# Editing a minibinder against an E. coli chemotaxis protein

The target is a methyl-accepting chemotaxis protein from Escherichia coli.

Target sequence: GSEVVSQVMSKMQAITDSSRRIADIISVMDGIAFQTNILALNAAVEAARAGEQGRGFAVVAGEVRALAQRSAQAAREIKTLIGQSVDNVDAGSRLVGEAGETMTEIVSQVKRVA

Starting binder: DPELEEILRKAESALETFIIDAEKIIKALKKLLKKSNFGKDYIKKLIKRFEELIALAKEAYDEIKELKEE

Predicted starting complex, target first:
Amino acid sequence: GSEVVSQVMSKMQAITDSSRRIADIISVMDGIAFQTNILALNAAVEAARAGEQGRGFAVVAGEVRALAQRSAQAAREIKTLIGQSVDNVDAGSRLVGEAGETMTEIVSQVKRVA
Amino acid sequence: DPELEEILRKAESALETFIIDAEKIIKALKKLLKKSNFGKDYIKKLIKRFEELIALAKEAYDEIKELKEE
Repeated sequence: GSEVVSQVMSKMQAITDSSRRIADIISVMDGIAFQTNILALNAAVEAARAGEQGRGFAVVAGEVRALAQRSAQAAREIKTLIGQSVDNVDAGSRLVGEAGETMTEIVSQVKRVA
Repeated sequence: DPELEEILRKAESALETFIIDAEKIIKALKKLLKKSNFGKDYIKKLIKRFEELIALAKEAYDEIKELKEE
């Protein structure tokens, strides 16, 4: 294949690798957010049982749960979008490879005529 | 590439917003930790969880910035 095709394929591979690292990091965040949501729920229950002593804590625990839930939803959305992007890069890599094979065939046919 | 750029921009914005909100939560938790003997173990665990999330969010943010420069 041409050097240009190889350079495009290499760059597309780098994009795929980086995108997968981002998705992995986000997946770890989603897991921690889930654990944080459970911890905040338990804390909110404990705060409710404590009455006035737990009132300030209950408010913050509620904010923690809300943030954890929004974070989990955002993480799943970002992960889905990045996955679609990786799929598009993989499809493009295939098309570039097919184009490279076609250009190789054309060059071969031109040389044969010459 | 325009589609990828938009996806990365959305992810970047979401991470930035999360970091800001998480830092506010940590400040509130640290304030509660000083004022209350109630729930100290929960408060310490929650602070640690958000510190871990911020570190991961910053790592992801940095990866996104590097990817956008390509």

All structures and effects described here are computed by a structural model and remain unverified by experiment.

## Round 1: F38G, R49Q

F38G and R49Q give a large predicted loss against the reference (the best design so far, initially the starting binder). The variant has no reliable pose. Binder loop residue Phe38 originally covers target Glu46, Ala47, Ala50, Gly54 and Phe57, while Arg49 meets target Thr36. Glycine cannot cover that patch, a plausible cause, though the edits are not separated.

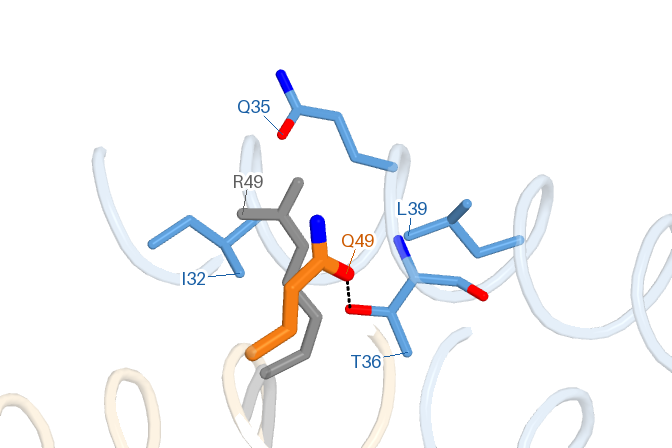
R49Q near target Ile32, Gln35, Thr36 and Leu39, with the old side chain gray, the new one orange and target residues blue. Each close-up shows one of several predicted models, with close polar atoms joined by dashes; a bond that most other predictions lack is treated as absent in the text.

## Round 2: L4M, D21H

With L4M and D21H, predicted binding is sharply reduced, and the model cannot place the binder with confidence. Both sit in the binder's first helix, where Leu4 grazes target Ile15 and Ser85, and Asp21 rests on target Leu67. These modest contacts don't explain so large a drop.

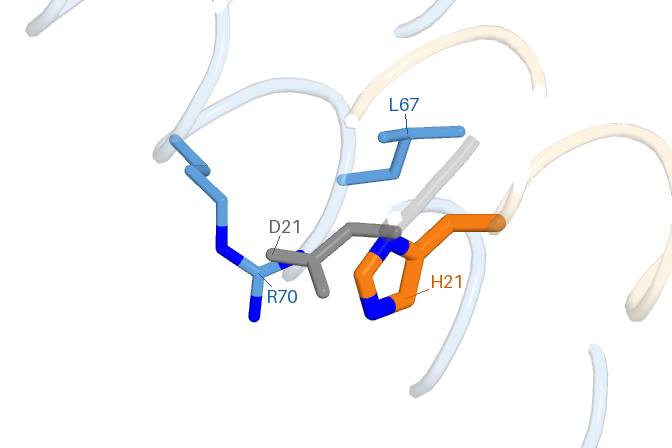
D21H beside target Leu67 and Arg70.

## Round 3: A11I, I25N, F38W

A11I, I25N and F38W leave predicted binding about unchanged. Binder Ile11 reaches target Leu81 and Ile82 as well as Ile78, and Trp38 adds target Gln53 to the loop's patch. Binder Asn25 keeps target Leu67 but loses Val64. Gains and losses may cancel, and the reference stays.

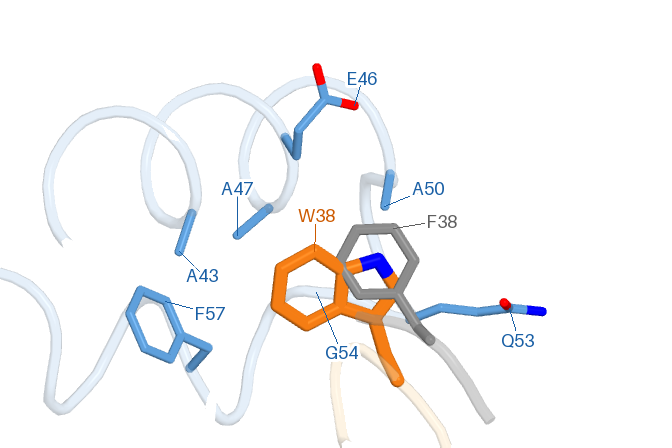
F38W among target Glu46, Ala47, Ala50, Gln53, Gly54 and Phe57.

## Round 4: L29F, R49Q

The pair L29F and R49Q is predicted to strengthen binding. In the binder's first helix, Leu29 touches only target Val60, whereas Phe29 spans Phe57, Val60 and Val64, a nonpolar surface suited to a ring. On the second helix, Gln49 meets target Leu39 instead of Thr36. The pose also shifts, so credit is hard to assign. Both edits enter the reference.

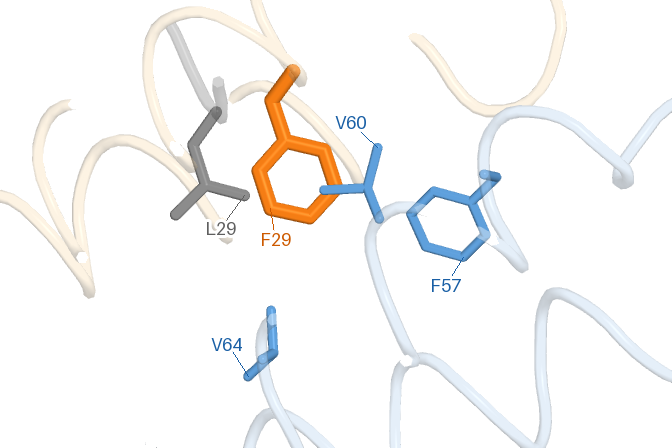
L29F against target Phe57, Val60 and Val64.

## Round 5: F38V, E63K, I64V

F38V, E63K and I64V bring a large predicted loss, with no dependable pose. In the reference, binder Phe38 covers target Ala50, Gly54 and Phe57, Glu63 forms a salt bridge with target Arg21, and Ile64 touches target Ile25. Two nonpolar side chains shrink and a charge reverses, any of which could hurt.

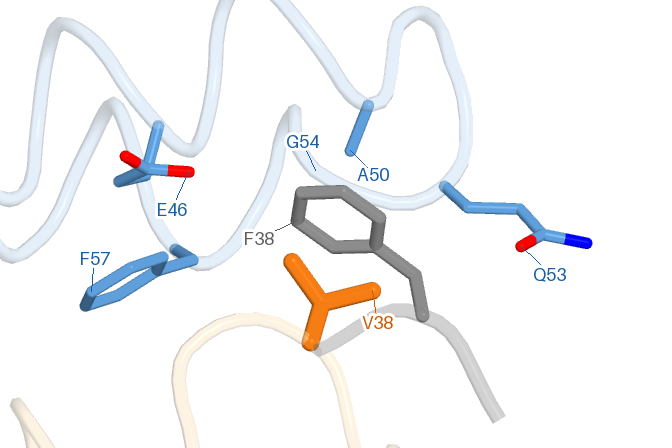
F38V near target Glu46, Ala50, Gln53, Gly54 and Phe57.

## Round 6: L4N, A60L

Predicted binding falls steeply with L4N and A60L, and the placement becomes uncertain. Binder Leu4 lies against target Ile22, a poor partner for polar asparagine. Binder Ala60 only brushes target Ile25 and Val28, and leucine might crowd this spot on the second helix.

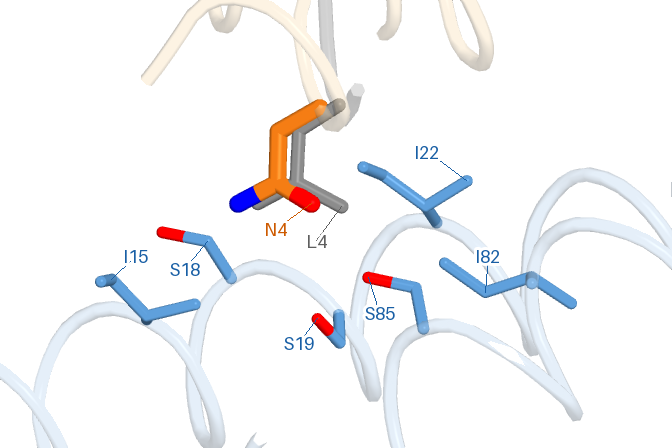
L4N overlaid on the earlier pose, near target Ile15, Ser18, Ile22 and Ile82.

## Round 7: A14G, F29L, I64V

Together, A14G, F29L and I64V are predicted to weaken binding greatly. Binder Leu29 retreats to target Val60 alone, Val64 trades target Ile25 for Ile22, and Gly14 loses alanine's faint contacts as the pose shifts. All three edits remove nonpolar surface, and glycine may also loosen the first helix.

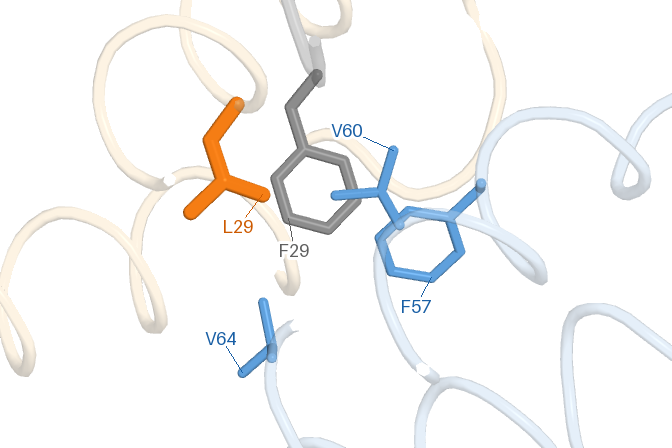
F29L beside target Phe57, Val60 and Val64.

## Round 8: L32V, L67M

L32V with L67M produces a large predicted loss. Binder Leu32 sits against target Gly56, Phe57 and Val60, which the shorter valine hardly reaches. Near the end of the binder's second helix, Met67 contacts target Ile15 and Ser18 instead of Arg21. The thinner packing at position 32 is the likelier cause, though it is not isolated.

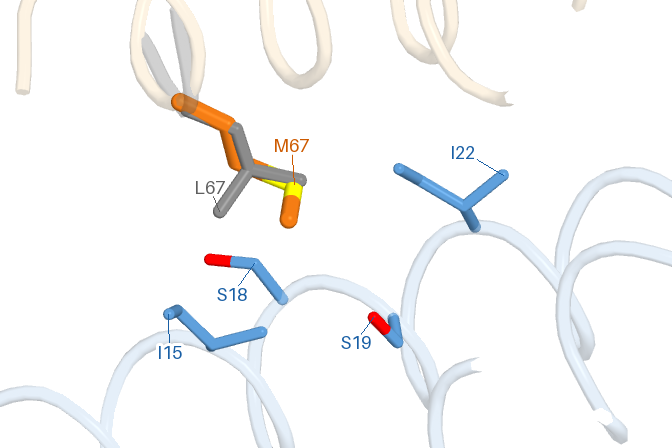
L67M near target Ile15, Ser18, Ser19 and Ile22, with the old binder overlaid on the new pose.

## Round 9: L53V, L67D

After L53V and L67D, predicted binding is much reduced and no trustworthy pose emerges. Binder Leu53 normally meets target Ile32 and Gln35, and Leu67 leans on target Arg21. Aspartate might pair with that arginine, but both new residues are shorter and less favorable in a helix than leucine.

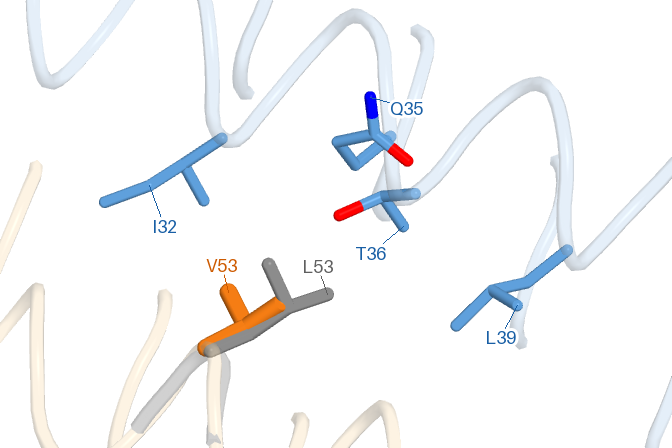
L53V overlaid on the earlier pose, near target Ile32, Gln35, Thr36 and Leu39.

## Round 10: A22G

A22G alone causes a large predicted loss, leaving the pose uncertain. Binder Ala22 only skims target Leu67, so lost contact explains little. Glycine in the middle of the first helix more probably destabilizes the binder's own fold.

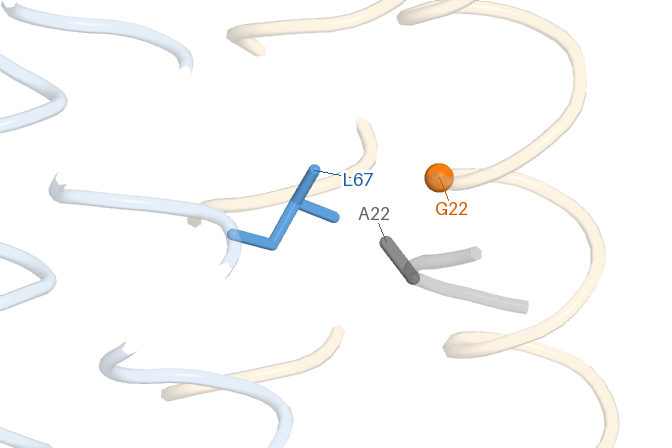
A22G near target Leu67.

## Round 11: A28N, E70Q

A28N and E70Q are predicted to weaken binding substantially. Binder Ala28 touches target Val60, while Asn28 finds no lasting partner. At the binder's C-terminus, neutral Gln70 gives up glutamate's salt bridge to target Arg21. Either loss could contribute.

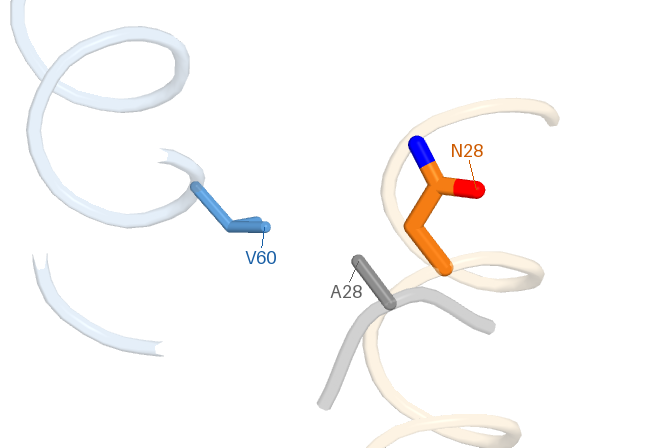
A28N near target Val60.

## Round 12: F18Y

Predicted binding is improved by F18Y. In the binder's first helix, Tyr18 keeps phenylalanine's contacts with target Ile32 and Leu67 and adds a hydrogen bond to target Thr36. The hydroxyl probably accounts for the gain, since it finds a polar partner while the ring stays packed. Tyr18 joins the reference.

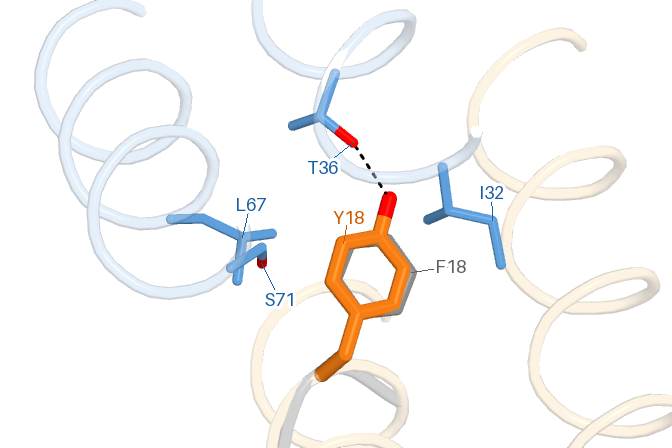
F18Y among target Ile32, Thr36, Leu67 and Ser71.

## Round 13: S36E, G39M

The loop edits S36E and G39M yield a large predicted loss. Binder position 36 has no stable target contact before or after, while Met39 newly reaches target Ala43 and Phe57. However, the pose shifts, and binder Leu4 and Leu8 leave target Ile22. The loop may need glycine's flexibility to turn properly.

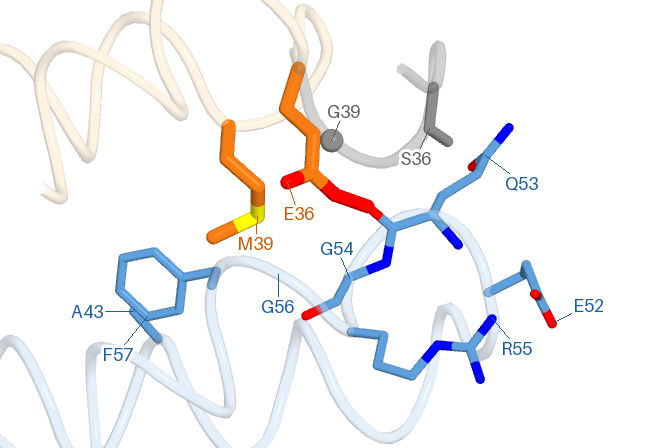
G39M and S36E near target Ala43, Gln53, Gly54 and Phe57.

## Round 14: I43T

With I43T, predicted binding is essentially unchanged. Threonine, branched like isoleucine, still touches target Phe57 from the binder's second helix, so this site appears to tolerate a smaller, more polar residue. The reference keeps Ile43.

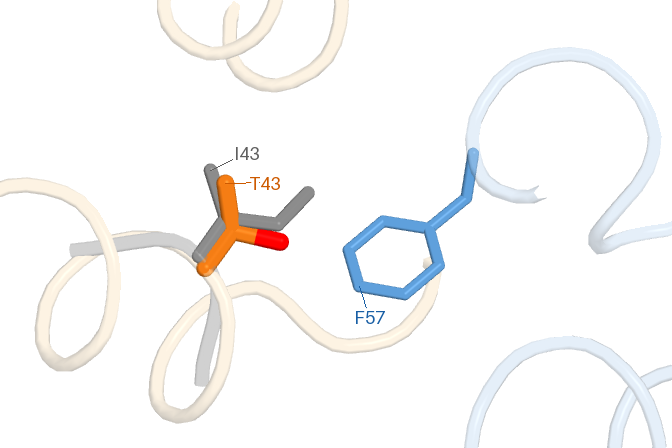
I43T beside target Phe57.

## Round 15: L8F, F29W

L8F and F29W greatly reduce predicted binding, and the model settles on no convincing arrangement. Binder Leu8 already contacts target Ile22, and Phe29 fits against target Phe57, Val60 and Val64. Either larger side chain may overfill its site.

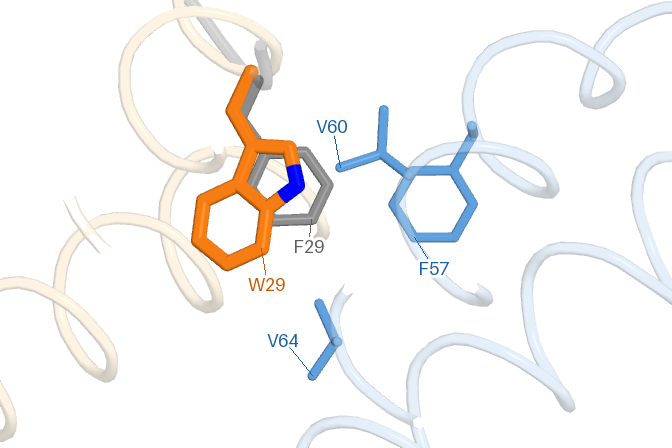
F29W overlaid on the earlier pose, against target Phe57, Val60 and Val64.

## Round 16: I7L, A14N, A60M

A large predicted loss follows I7L, A14N and A60M, with the pose in doubt. Binder Ile7 lies on target Leu81 and Ile82, while Ala14 and Ala60 lightly touch mostly nonpolar target surfaces. This is the second loss involving a larger residue at position 60, which suggests limited room without proving it.

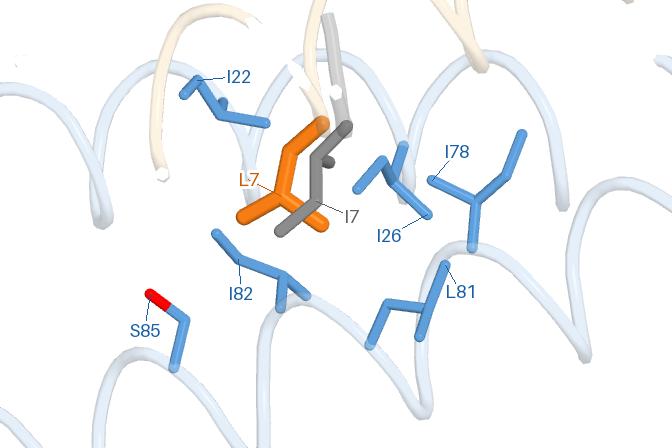
I7L overlaid on the earlier pose, near target Ile22, Ile78, Leu81 and Ile82.

## Round 17: E3H, F29N, E70Q

E3H, F29N and E70Q make little difference to predicted binding, so the reference stays. Binder His3 loses target Ser85, Asn29 only grazes target Phe57 and Val60, and Gln70 drops the salt bridge to target Arg21. The contacts don't explain this tolerance. Evidently neither Phe29 nor that bridge is indispensable here, which casts more suspicion on A28N in round 11.

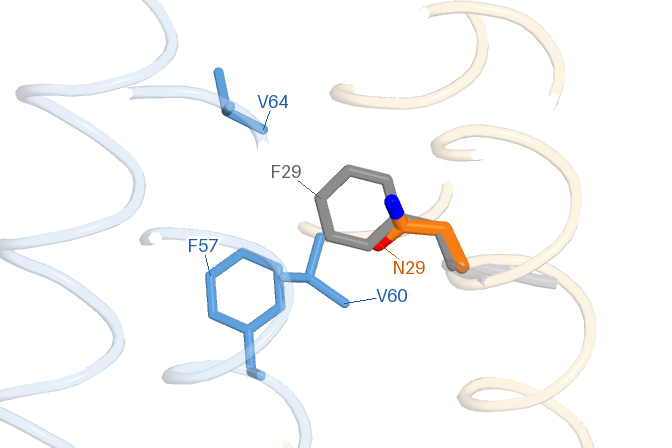
F29N near target Phe57, Val60 and Val64.

## Round 18: K10L, I25D, L67M

K10L, I25D and L67M deliver a predicted gain. Binder Leu10 keeps target Ile78, a good nonpolar match, but lets go of Leu81. Met67 extends from target Arg21 to Ser18 and Ile22. Binder Asp25 retains target Val64 and loses Leu67, and it sits near the like charge of target Glu63, so it may simply be tolerated. All three are carried forward. L67M's presence in this gain points further toward L32V as the problem in round 8.

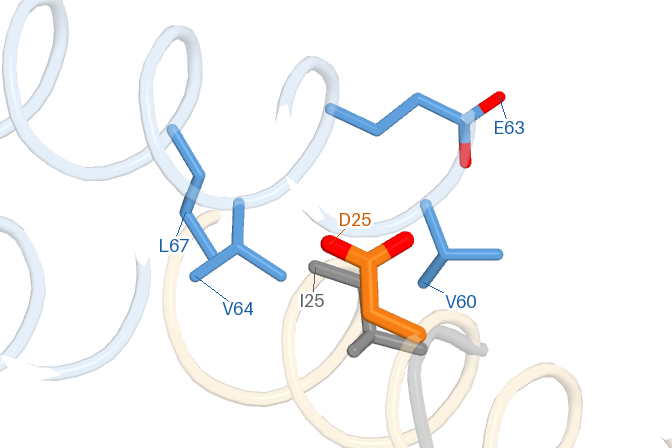
I25D near target Val60, Glu63, Val64 and Leu67.

## Round 19: G39F

G39F is predicted to weaken binding considerably. Unlike glycine, binder Phe39 reaches target Glu46 and Ala50, but its neighbor Phe38 loses target Phe57. Both replacements of Gly39 add contacts yet accompany large losses, suggesting that the loop's shape matters more.

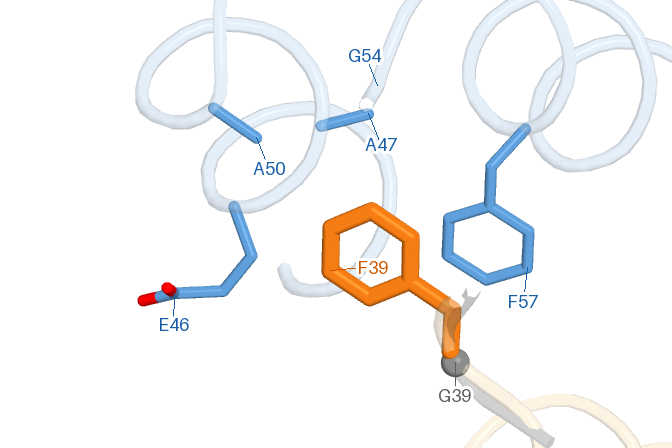
G39F near target Glu46, Ala50 and Phe57, with the old binder overlaid on the new pose.

## The final design and what the target favors

The best design comes from round 18 and carries K10L, F18Y, I25D, L29F, R49Q and L67M. Its predicted binding is greatly improved over the start, and its interface is modelled with confidence.

Final binder: DPELEEILRLAESALETYIIDAEKDIKAFKKLLKKSNFGKDYIKKLIKQFEELIALAKEAYDEIKEMKEE

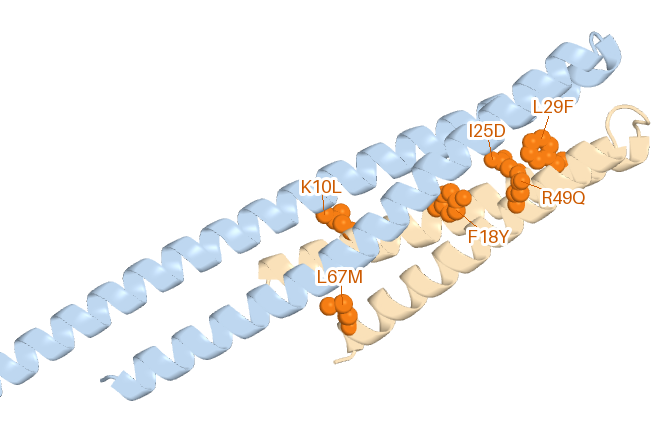
The whole final complex, with the target pale blue, the binder pale orange and side chains that differ from the start as orange spheres.

The predictions favor a largely nonpolar face laid along the target's helices. Around target Phe57 and Val60, the binder does well with leucine at 32, alanine at 28 and an aromatic residue at 38. Phenylalanine at 29 covers this patch well, although asparagine is tolerated in one combination.

In the middle, the best-supported edit is binder Tyr18, which packs against target Ile32 and Leu67 and hydrogen-bonds to Thr36. Binder Phe50 and Leu53 add nonpolar packing nearby. At the far end, binder Leu4, Ile7, Leu8, Leu10 and Met67 together cover target Ile22, Ile78, Leu81 and Ile82. Binder Asp21 and Glu70 pair with target Arg70 and Arg21 respectively, though the latter bridge seems optional. Binder positions 25 and 43 accept polar side chains.

The predictions argue most directly against glycine at binder position 22 and a bulky replacement for Gly39. With less certainty, since these edits come in combinations, they also disfavor shrinking Leu32, Phe38 or Leu53 and enlarging Ala60.